A leucine partway along one helix of mammalian AFG2 interacting ribosome maturation factor marks the middle of the site explored here, a patch of hydrophobic side chains bordered by polar and acidic ones. The binder is a nanobody of 124 residues. Everything said below about structures and binding comes from computational prediction, with nothing measured in the laboratory.

The target sequence is: RRRLRWPGTRLLRGRVRKPFPRWEIRTLSPRAPLEVRQGRAPVGRDGQTASPAKEALRQCFPVVEEQQGLWQSTLRDCQPLLASLGNLAEQLQAAQSLRFEDVPALRAFPDLKERLRRKQLAAGDTVLDKLGERLAALLKVRDTVSSHVERVLQIYEQHADTISIDAVLQASAVSPSVADMLEWLQDIERHYRNSYLKRKYLLSSIQWEDLVNIQALPKAWDQISEEEHQDLVQNVLLNVSFFLEE

The starting nanobody is: QVQLQESGGGLVQAGESLRLSCAASGGTSSLNVMGWFRQAPGKEREFVASILWSNGGSYAMDFVKGRFTISRDNSKNTLYLQMNSLKPEDTAVYYCAASLRILGVLRESSYDYWGQGTQVTVSS

Folding the sequences together gives this model.
């Protein structure tokens, strides 16, 4: 079985002359306040807007925000579809348990049970097609984010020889460092990659021969969300808001 | 459409405390950020603090850090601003605002919905 790998982490670390220090996201906790610079610092003409890496970062985060909205909307669209599959699986299980000797009128219609089963499975296949479209939408979000994060890392790498380590690590009271933002983008890309993989695996396990598994899908789907760092993307977006307004 | 109504303003002495409330109604499930702005006489409206509606993560300007606390109660769809150690320079109309976006929330132009404002006057 082939292992999926995040290439940007290795590319970034392999191209920087000095390892990036690890930075914690200051607002990962719902109660953690952002650090704010006292007063206003003057912004030079070529200070924060002249760096190609900073400009690439400013272009990337709005894409991440848009894709997060699409991701959440797509997850919401999956919930009624998964509930419908669970209901169909219950109906199929109940139909299997029907005893012909208990309902004499059913003996007069010997193909009714099979016709009902076929109709239920056809309805199920329609729901599965819609879930496939939603899974493809999740994949598009993952791929879009990965593409933009890789682009930022490529731009940073292209200019790494001309950018001092001090400039990369420089933070202000109101703005995170380039190193912080690059690391946070890598964390976001990993988040989408892992979340998509878990959801793809769960949906790929659907077989009509295993009705118990299908009935368990809505709970298993929700558990993926409960186990994730659901606030990661939102917290990063809040932490970079001042940088983007400069 | 989201509607916002502020309350809790008034006249207080320097050093006292005041708590502002903002009740949100309408289609509030789409909101990402809520925040407070203020406008002193003769000045432009300025950002005070904001909060992520989903998790309570917050951001506040340095001039109020340690004195003002932003919070929310999702069960009541209500945003709060607790203002302690008030100074005469805190005198302003305080506005509640809400945004469908997270990026750019320090700018008033990024907010889609606004309340009518509540007056806070701090006398020396």
């Amino acid at each position: 079985r082939r292992r999926l790998r995040w290439p940007g982490t290795r590319l970034l670390r392999g191209r920087v002359r000095k390892p990036f220090p690890r930075w914690e996201i200051r607002t990962l906790s719902p109660r953690a306040p952002l650090e704010v610079r006292q007063g206003r610092a003057p912004v030079g003409r070529d200070g924060q807007t002249a760096s190609p890496a900073k400009e690439a970062l400013r272009q990337c985060f709005p894409v991440v925000e848009e894709q997060q909205g699409l991701w959440q909307s797509t997850l919401r669209d999956c919930q009624p579809l998964l509930a419908s599959l669970g209901n169909l699986a219950e109906q199929l299980q109940a139909a299997q348990s029907l005893r012909f000797e208990d309902v004499p009128a059913l003996r007069a219609f010997p193909d009714l049970k099979e016709r009902l089963r076929r109709k239920q499975l056809a309805a199920g296949d329609t729901v599965l097609d819609k879930l496939g479209e939603r899974l493809a939408a999740l994949l598009k979000v993952r791929d879009t984010v990965s593409s933009h994060v890789e682009r930022v890392l490529q731009i940073y790498e292209q200019h790494a020889d001309t950018i001092s380590i001090d400039a990369v690590l420089q933070a202000s009271a109101v703005s995170p460092s380039v190193a912080d933002m690059l690391e946070w983008l890598q964390d976001i890309e990993r988040h989408y990659r892992n979340s998509y993989l878990k959801r793809k695996y769960l949906l790929s396990s659907i077989q009509w021969e295993d009705l118990v598994n299908i009935q368990a899908l809505p709970k298993a789907w929700d558990q993926i969300s409960e186990e994730e760092h659901q606030d990661l993307v939102q917290n990063v977006l809040l932490n970079v808001s001042f940088f983007l307004e400069e | 459409q989201v509607q916002l109504q502020e309350s809790g303003g008034g006249l207080v002495q320097a050093g006292e405390s005041l708590r502002l409330s903002c009740a949100a109604s309408g289609g509030t499930s789409s909101l990402n950020v809520m925040g407070w702005f203020r406008q002193a006489p003769g000045k432009e409206r300025e950002f005070v603090a904001s909060i992520l509606w989903s998790n309570g993560g917050s951001y506040a300007m340095d001039f109020v850090k340690g004195r003002f606390t932003i919070s929310r109660d999702n069960s009541k769809n209500t945003l709060y601003l607790q203002m302690n150690s008030l100074k005469p320079e805190d005198t302003a109309v305080y506005y509640c605002a809400a945004s469908l976006r997270i990026l750019g929330v320090l700018r008033e132009s990024s907010y889609d919905y606004w309340g009518q404002g509540t007056q806070v006057t701090v006398s020396s």

Residues are numbered sequentially along each chain, without an antibody numbering scheme. The central leucine is the target's L238. In the starting model, the nanobody's CDR2 loop lays L52 against the target's Q234 and L238, while S54 hydrogen-bonds to Q234 and N55 to D231 and N235. From CDR3, I102 and L103 cover hydrophobic surface around the target's L237, and L106 and R107 reach its F242 and E245 region. Every mutation is in the nanobody, and each variant is built on and compared with the baseline, the best design so far.

Can you say whether N55T/R101S/R107Y raises predicted binding? It doesn't; it lowers it. In the baseline, N55 hydrogen-bonds to the target's D231 and N235, R101 grazes its E65, and R107 forms a salt bridge with its E245. Threonine has a shorter reach than asparagine, and neither serine nor tyrosine carries a positive charge to suit those glutamates. The variant cannot be placed reliably on the target, and any of the three changes could be responsible.

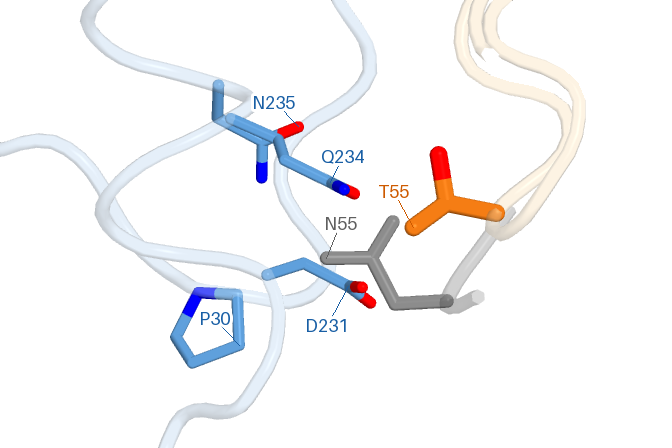
N55T is shown near the target's D231, Q234 and N235, with the old side chain in gray, the new one in orange and target residues in blue. Each close-up shows one of several predicted models, with close polar atoms joined by dashes; the text counts only contacts that most of the models share.

Does I102V improve the modelled fit with the target? No, predicted binding worsens. I102 rests against the target's Q234, L237 and L238, and its backbone hydrogen-bonds to E65 and S241. Valine is just one carbon smaller, yet the model no longer settles on a binding position. The full length of isoleucine is probably needed to fill this spot and steady the loop.

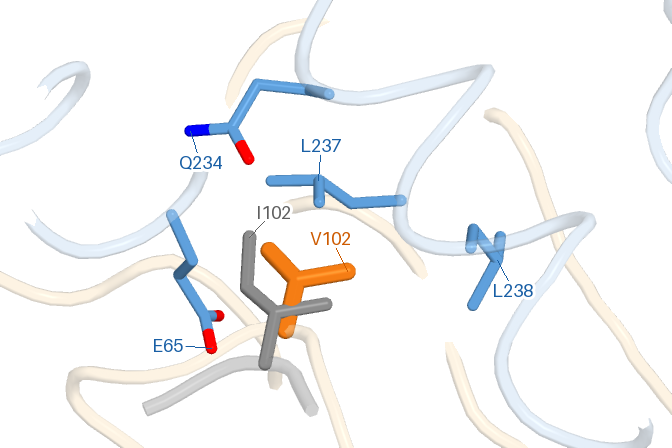
I102V is shown with the target's E65, Q234, L237 and L238.

Is the L52F/R101S/R107S variant expected to bind the target worse? Yes, worse. L52 lies against the target's Q234 and L238, where a rigid phenylalanine ring may be hard to accommodate. The serines also remove the arginines facing the target's E65 and E245. No dependable pose emerges, so crowding and lost charge both remain possible explanations.

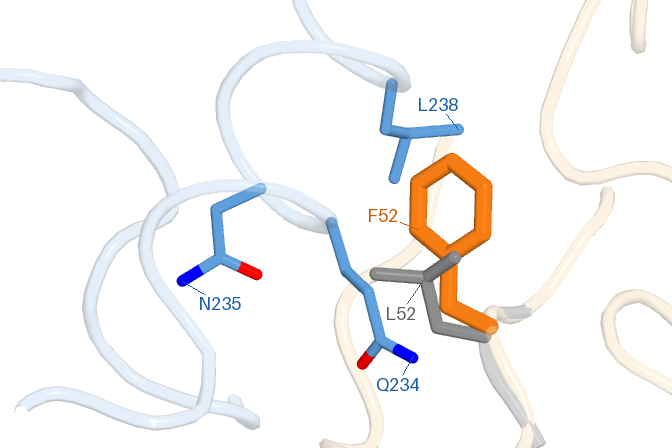
L52F is shown beside the target's Q234, N235 and L238, with the variant superimposed on the baseline pose.

Which word suits the predicted binding of R101G/L106R, stronger or weaker? Weaker. L106 sits against the target's F242 and E245. An arginine there might seem a good partner for the glutamate, but it gives up a compact hydrophobic surface next to the phenylalanine. Glycine at 101 meanwhile removes a charge and may loosen CDR3. The placement becomes uncertain, and the two effects cannot be separated.

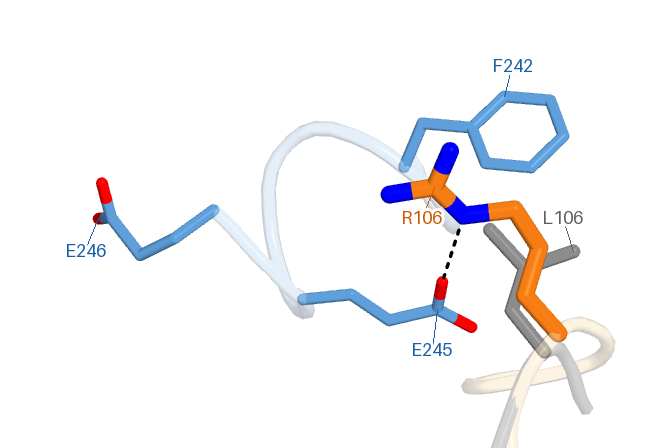
L106R is shown with the target's F242, E245 and E246.

Would G57W/L106I disrupt binding in the model? Yes, predicted binding drops. G57 in CDR2 only brushes the target's L238, and tryptophan may be too bulky for that space. Isoleucine keeps position 106 hydrophobic but branches closer to the backbone, which could alter its fit against the target's F242 and E245. The model offers no trustworthy complex in which to check either idea.

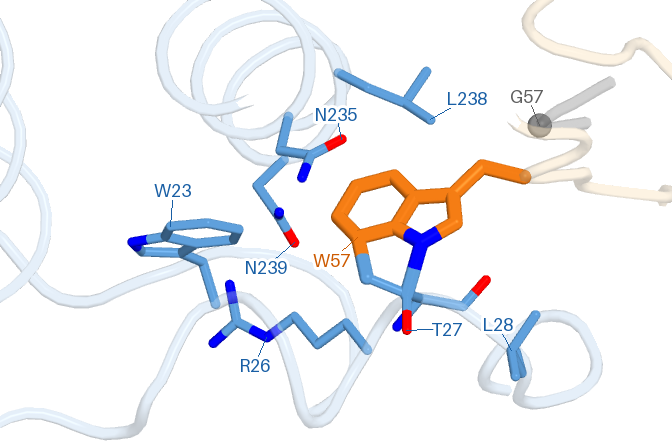
G57W is shown among target residues including W23, L28, N235, L238 and N239.

Can you say whether N32K/G104H raises predicted binding? It does, by a wide margin. G104 in CDR3 hardly reaches the target's S241 and E245, whereas the histidine packs against L244 and hydrogen-bonds to E245. A ring with polar nitrogens suits a place where a hydrophobic and an acidic residue sit side by side. In CDR1, N32 only skims the target's Q234, and K32 makes no lasting contact. Elsewhere, the nanobody's Y59 gains a hydrogen bond to the backbone of the target's V174, and its L103 loses contact with the target's F61. Histidine looks the likelier contributor, though it is not tested alone. Both mutations enter the baseline.

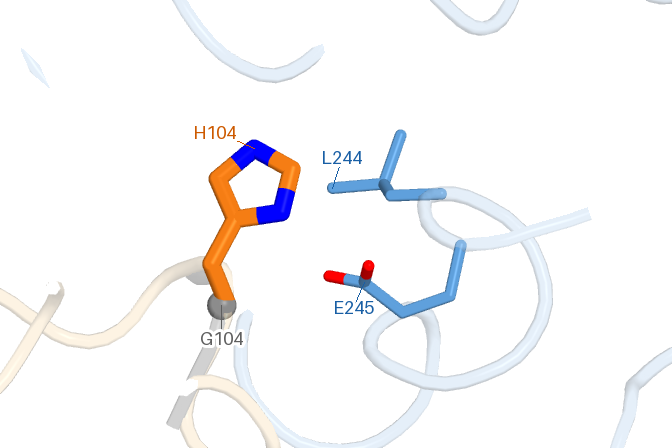
G104H is shown with the target's L244 and E245.

Does S58D/R101N/R107S improve the modelled fit with the target? No, predicted binding worsens sharply. S58 has only a glancing contact with the target's L238, so little is directly lost there. The other mutations remove the arginine near the target's E65 and the salt bridge to its E245. Together the three make the nanobody more negative as it faces an acidic site, which may be why no convincing pose is found.

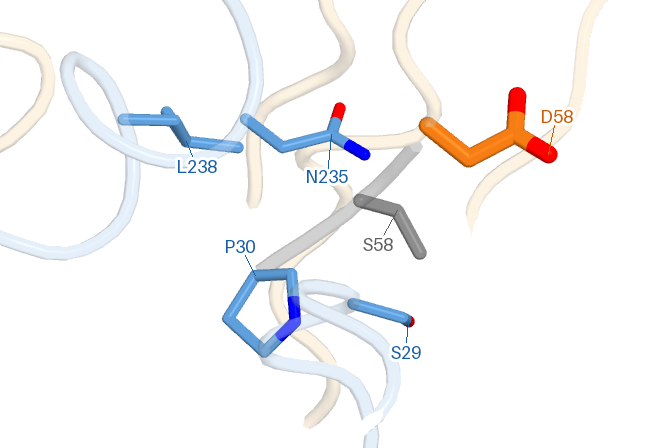
S58D is shown near the target's S29, P30, N235 and L238, with the variant superimposed on the baseline pose.

Is the G57V variant expected to bind the target worse? No, better. Where glycine brushes the target's L238, valine lightly touches both N235 and L238, and the nanobody shifts its position. Such faint contacts do not fully explain the gain. A modest side chain may stiffen CDR2 or seat it better, without the bulk of the tryptophan tried earlier. G57V is carried forward.

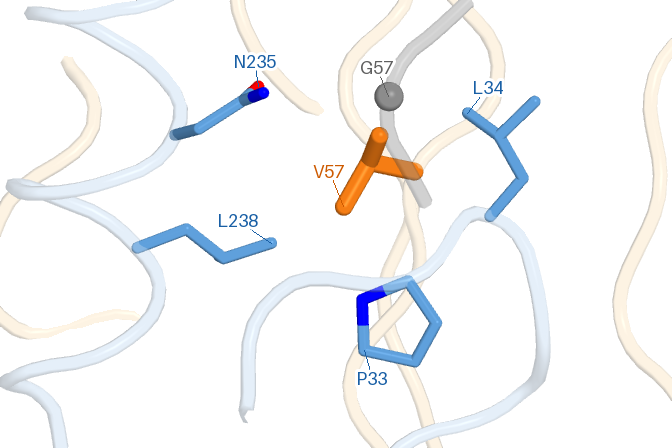
G57V is shown with the target's P33, L34, N235 and L238.

Which word suits the predicted binding of S50D/S58D/Y59V, stronger or weaker? Stronger. Of these CDR2 residues, Y59 hydrogen-bonds to the target's V174 and F242 and packs on L238 and S241. Valine gives up the hydrogen bonds and rests directly on L238 and F242, a good chemical match for a small hydrophobic residue. D50 skims the target's L238 just as serine does, while D58 also comes lightly against the target's loop of R31, A32 and P33, where the arginine may welcome a negative charge.

The pose shifts again: the nanobody's L103 regains the target's F61, while its R101 and V105 stop packing on the target's E65 and L238, respectively. All three mutations join the baseline, with the credit undivided. S58D has now appeared in both a loss and a gain, a reminder that a combined result says little about any one member.

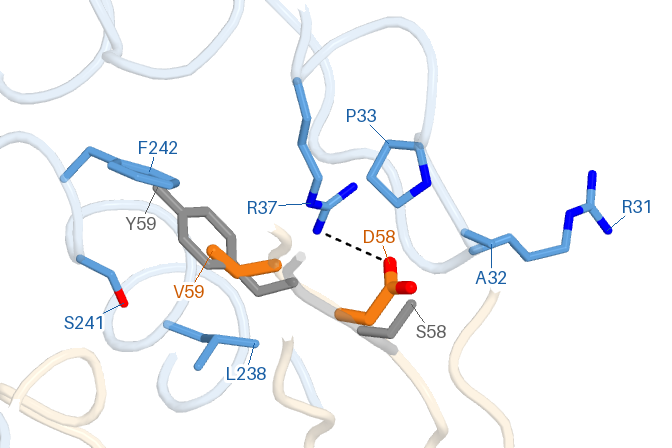
Y59V and S58D are shown with the target's R31, A32, P33, L238, S241 and F242.

Would V33L/I102Y/L106P disrupt binding in the model? Yes, predicted binding falls steeply. V33 in CDR1 is only marginally in touch with the target's L238, but the other two positions are well engaged. Tyrosine puts a large ring where I102 fits against the target's Q234, L237 and L238. Proline constrains the backbone and removes the leucine that now lies on the target's S241, F242 and E245. Either could plausibly account for the lack of a well-defined complex.

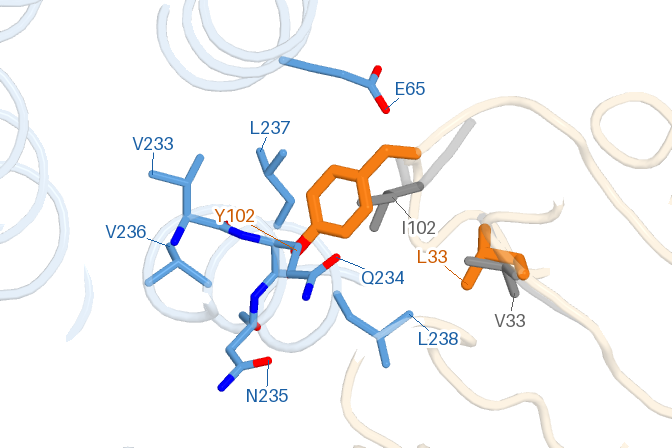
I102Y and V33L are shown near the target's E65, Q234, L237 and L238, with the variant superimposed on the baseline pose.

Can you say whether D58Q/L103Y/L106I raises predicted binding? It doesn't; it lowers it greatly. L103 nestles among the target's F61, P62, E65, L237 and L244, with a backbone hydrogen bond to E65. Tyrosine may be too long and polar for that largely hydrophobic hollow. The variant also removes the nanobody's charge near the target's R31 and reshapes the side chain on its F242. The model cannot dock it with any certainty, leaving the blame unassigned.

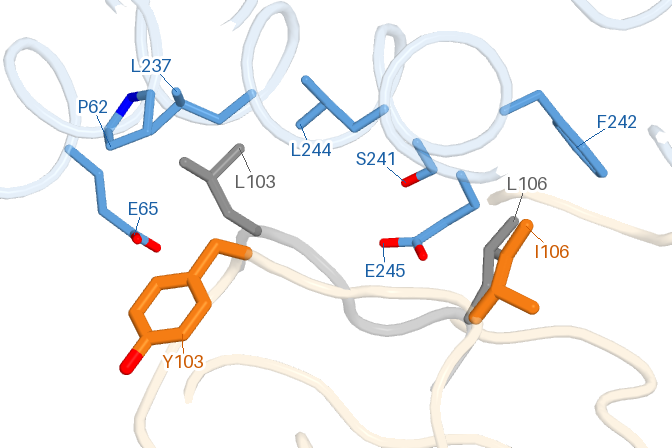
L103Y and L106I are shown with the target's P62, E65, L237, F242, L244 and E245, with the variant superimposed on the baseline pose.

Does D58S/H104G improve the modelled fit with the target? No, predicted binding is much worse. Both mutations restore starting residues. Glycine loses the histidine's packing on the target's L244 and its hydrogen bond to E245, while serine still grazes R31 and L238 but no longer A32 or P33. As the pose shifts, the nanobody's R101 packs on the target's E65 again and its L52 slips off the target's N235. The result supports the value of histidine at 104, although the change at 58 may contribute.

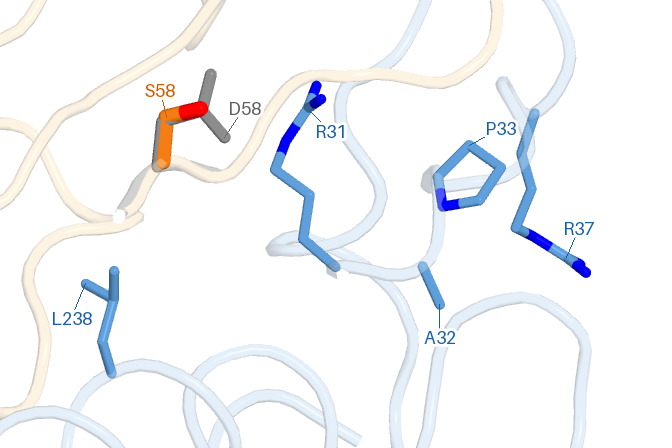
D58S is shown with the target's R31, A32, P33, R37 and L238.

Is the S54G/I102Y/L103F variant expected to bind the target worse? Yes, far worse. The nanobody lands on a different surface altogether. Y102 packs on the target's G132, E133 and A136, and F103 on its L128, G132 and L203. G54, lacking the hydroxyl that bonds serine to the target's Q234, merely skims D143. The rings may not fit the original site, and their new contacts evidently fail to make up for leaving it.

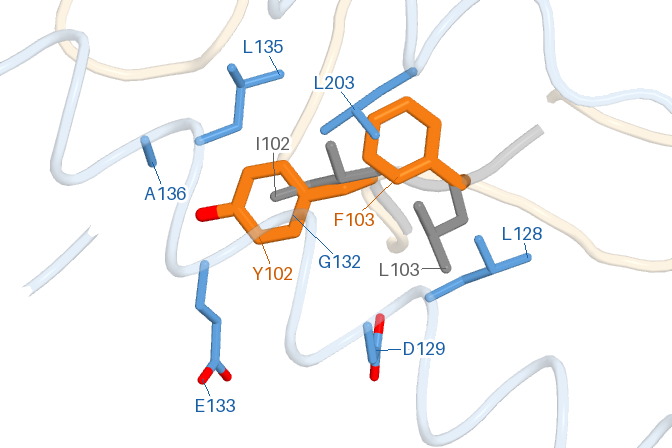
L103F and I102Y are shown near the target's L128, G132, E133, A136 and L203, with the baseline binder superimposed on the variant's pose.

Which word suits the predicted binding of R101D, stronger or weaker? Much weaker. R101 makes only slight contact with the target's E65, yet this mutation alone leaves the model without a reliable pose. Aspartate could be repelled by the glutamate. The variants with serine, glycine or asparagine here also lose ground, albeit with other mutations present, so arginine may supply a useful attraction or support the shape of CDR3 in a way the contacts do not reveal.

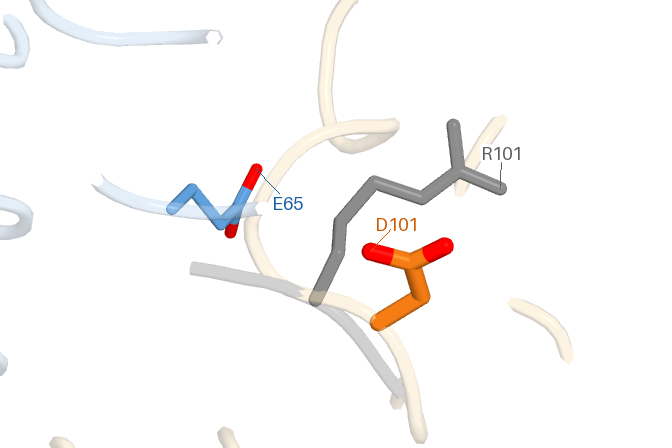
R101D is shown beside the target's E65, with the variant superimposed on the baseline pose.

Would I102F disrupt binding in the model? Yes, predicted binding suffers badly. Phenylalanine is hydrophobic too, but with it replacing isoleucine against the target's Q234, L237 and L238, no credible placement remains. Since the smaller valine also lowers predicted binding, as do both variants containing tyrosine, this position appears to select for shape as well as hydrophobicity.

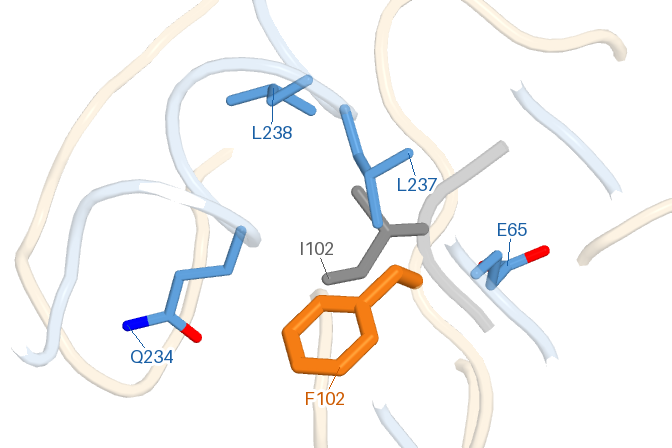
I102F is shown with the target's E65, Q234, L237 and L238, with the variant superimposed on the baseline pose.

Can you say whether S54Y/D58M raises predicted binding? It doesn't; it lowers it a great deal. S54 hydrogen-bonds to the target's Q234, and tyrosine would hold its hydroxyl much farther out. Methionine removes the negative charge beside the target's R31. The binding position is left unresolved, so neither mutation can be singled out.

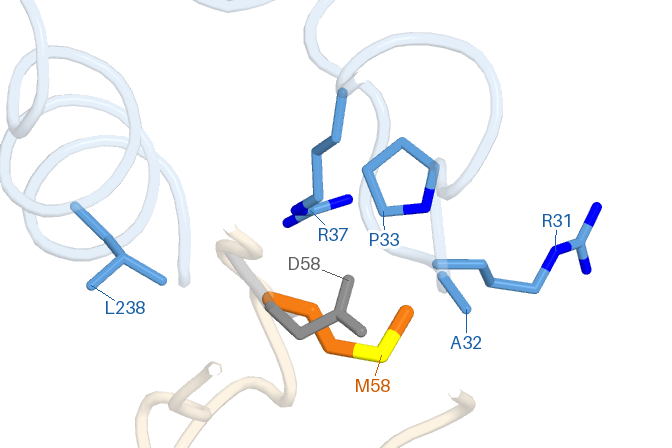
D58M is shown with the target's R31, A32, P33, R37 and L238, with the variant superimposed on the baseline pose.

The best design overall carries N32K/S50D/G57V/S58D/Y59V/G104H. It is predicted to bind far better than the starting nanobody, and its interface is modelled with confidence.

Its sequence is: QVQLQESGGGLVQAGESLRLSCAASGGTSSLKVMGWFRQAPGKEREFVADILWSNGVDVAMDFVKGRFTISRDNSKNTLYLQMNSLKPEDTAVYYCAASLRILHVLRESSYDYWGQGTQVTVSS

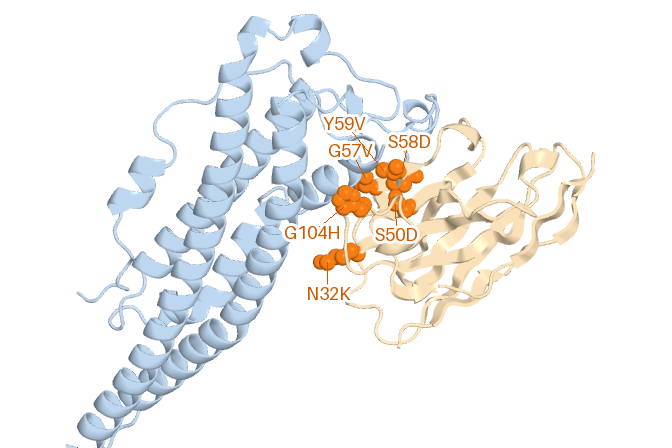
The whole final complex is shown with the target in pale blue, the nanobody in pale orange and the side chains that differ from the start as orange spheres.

The predictions favor a binder that covers the target's hydrophobic patch with aliphatic side chains of closely matched size. In CDR3, that means isoleucine at 102 against the target's L237 and L238, leucine at 103 among its F61, P62 and L244, and leucine at 106 on its F242. The nanobody's L52 and V59 cover the target's L238, and V59 and the framework residue M61 meet its F242. Valine at 57 helps despite its light contact.

Around the rim, the predictions favor polar partners: the nanobody's S54 for the target's Q234, N55 for D231 and N235, and H104 and R107 for E245. Arginine at 101 is worth keeping near the target's E65, and aspartate at 58 is a more tentative choice near its R31. The clearest things to avoid are valine or phenylalanine at 102 and aspartate at 101. Aromatic rings at 52, 54, 57 or 103, and replacements for L106 or R107, also look unfavorable, though that evidence comes only from combined mutations.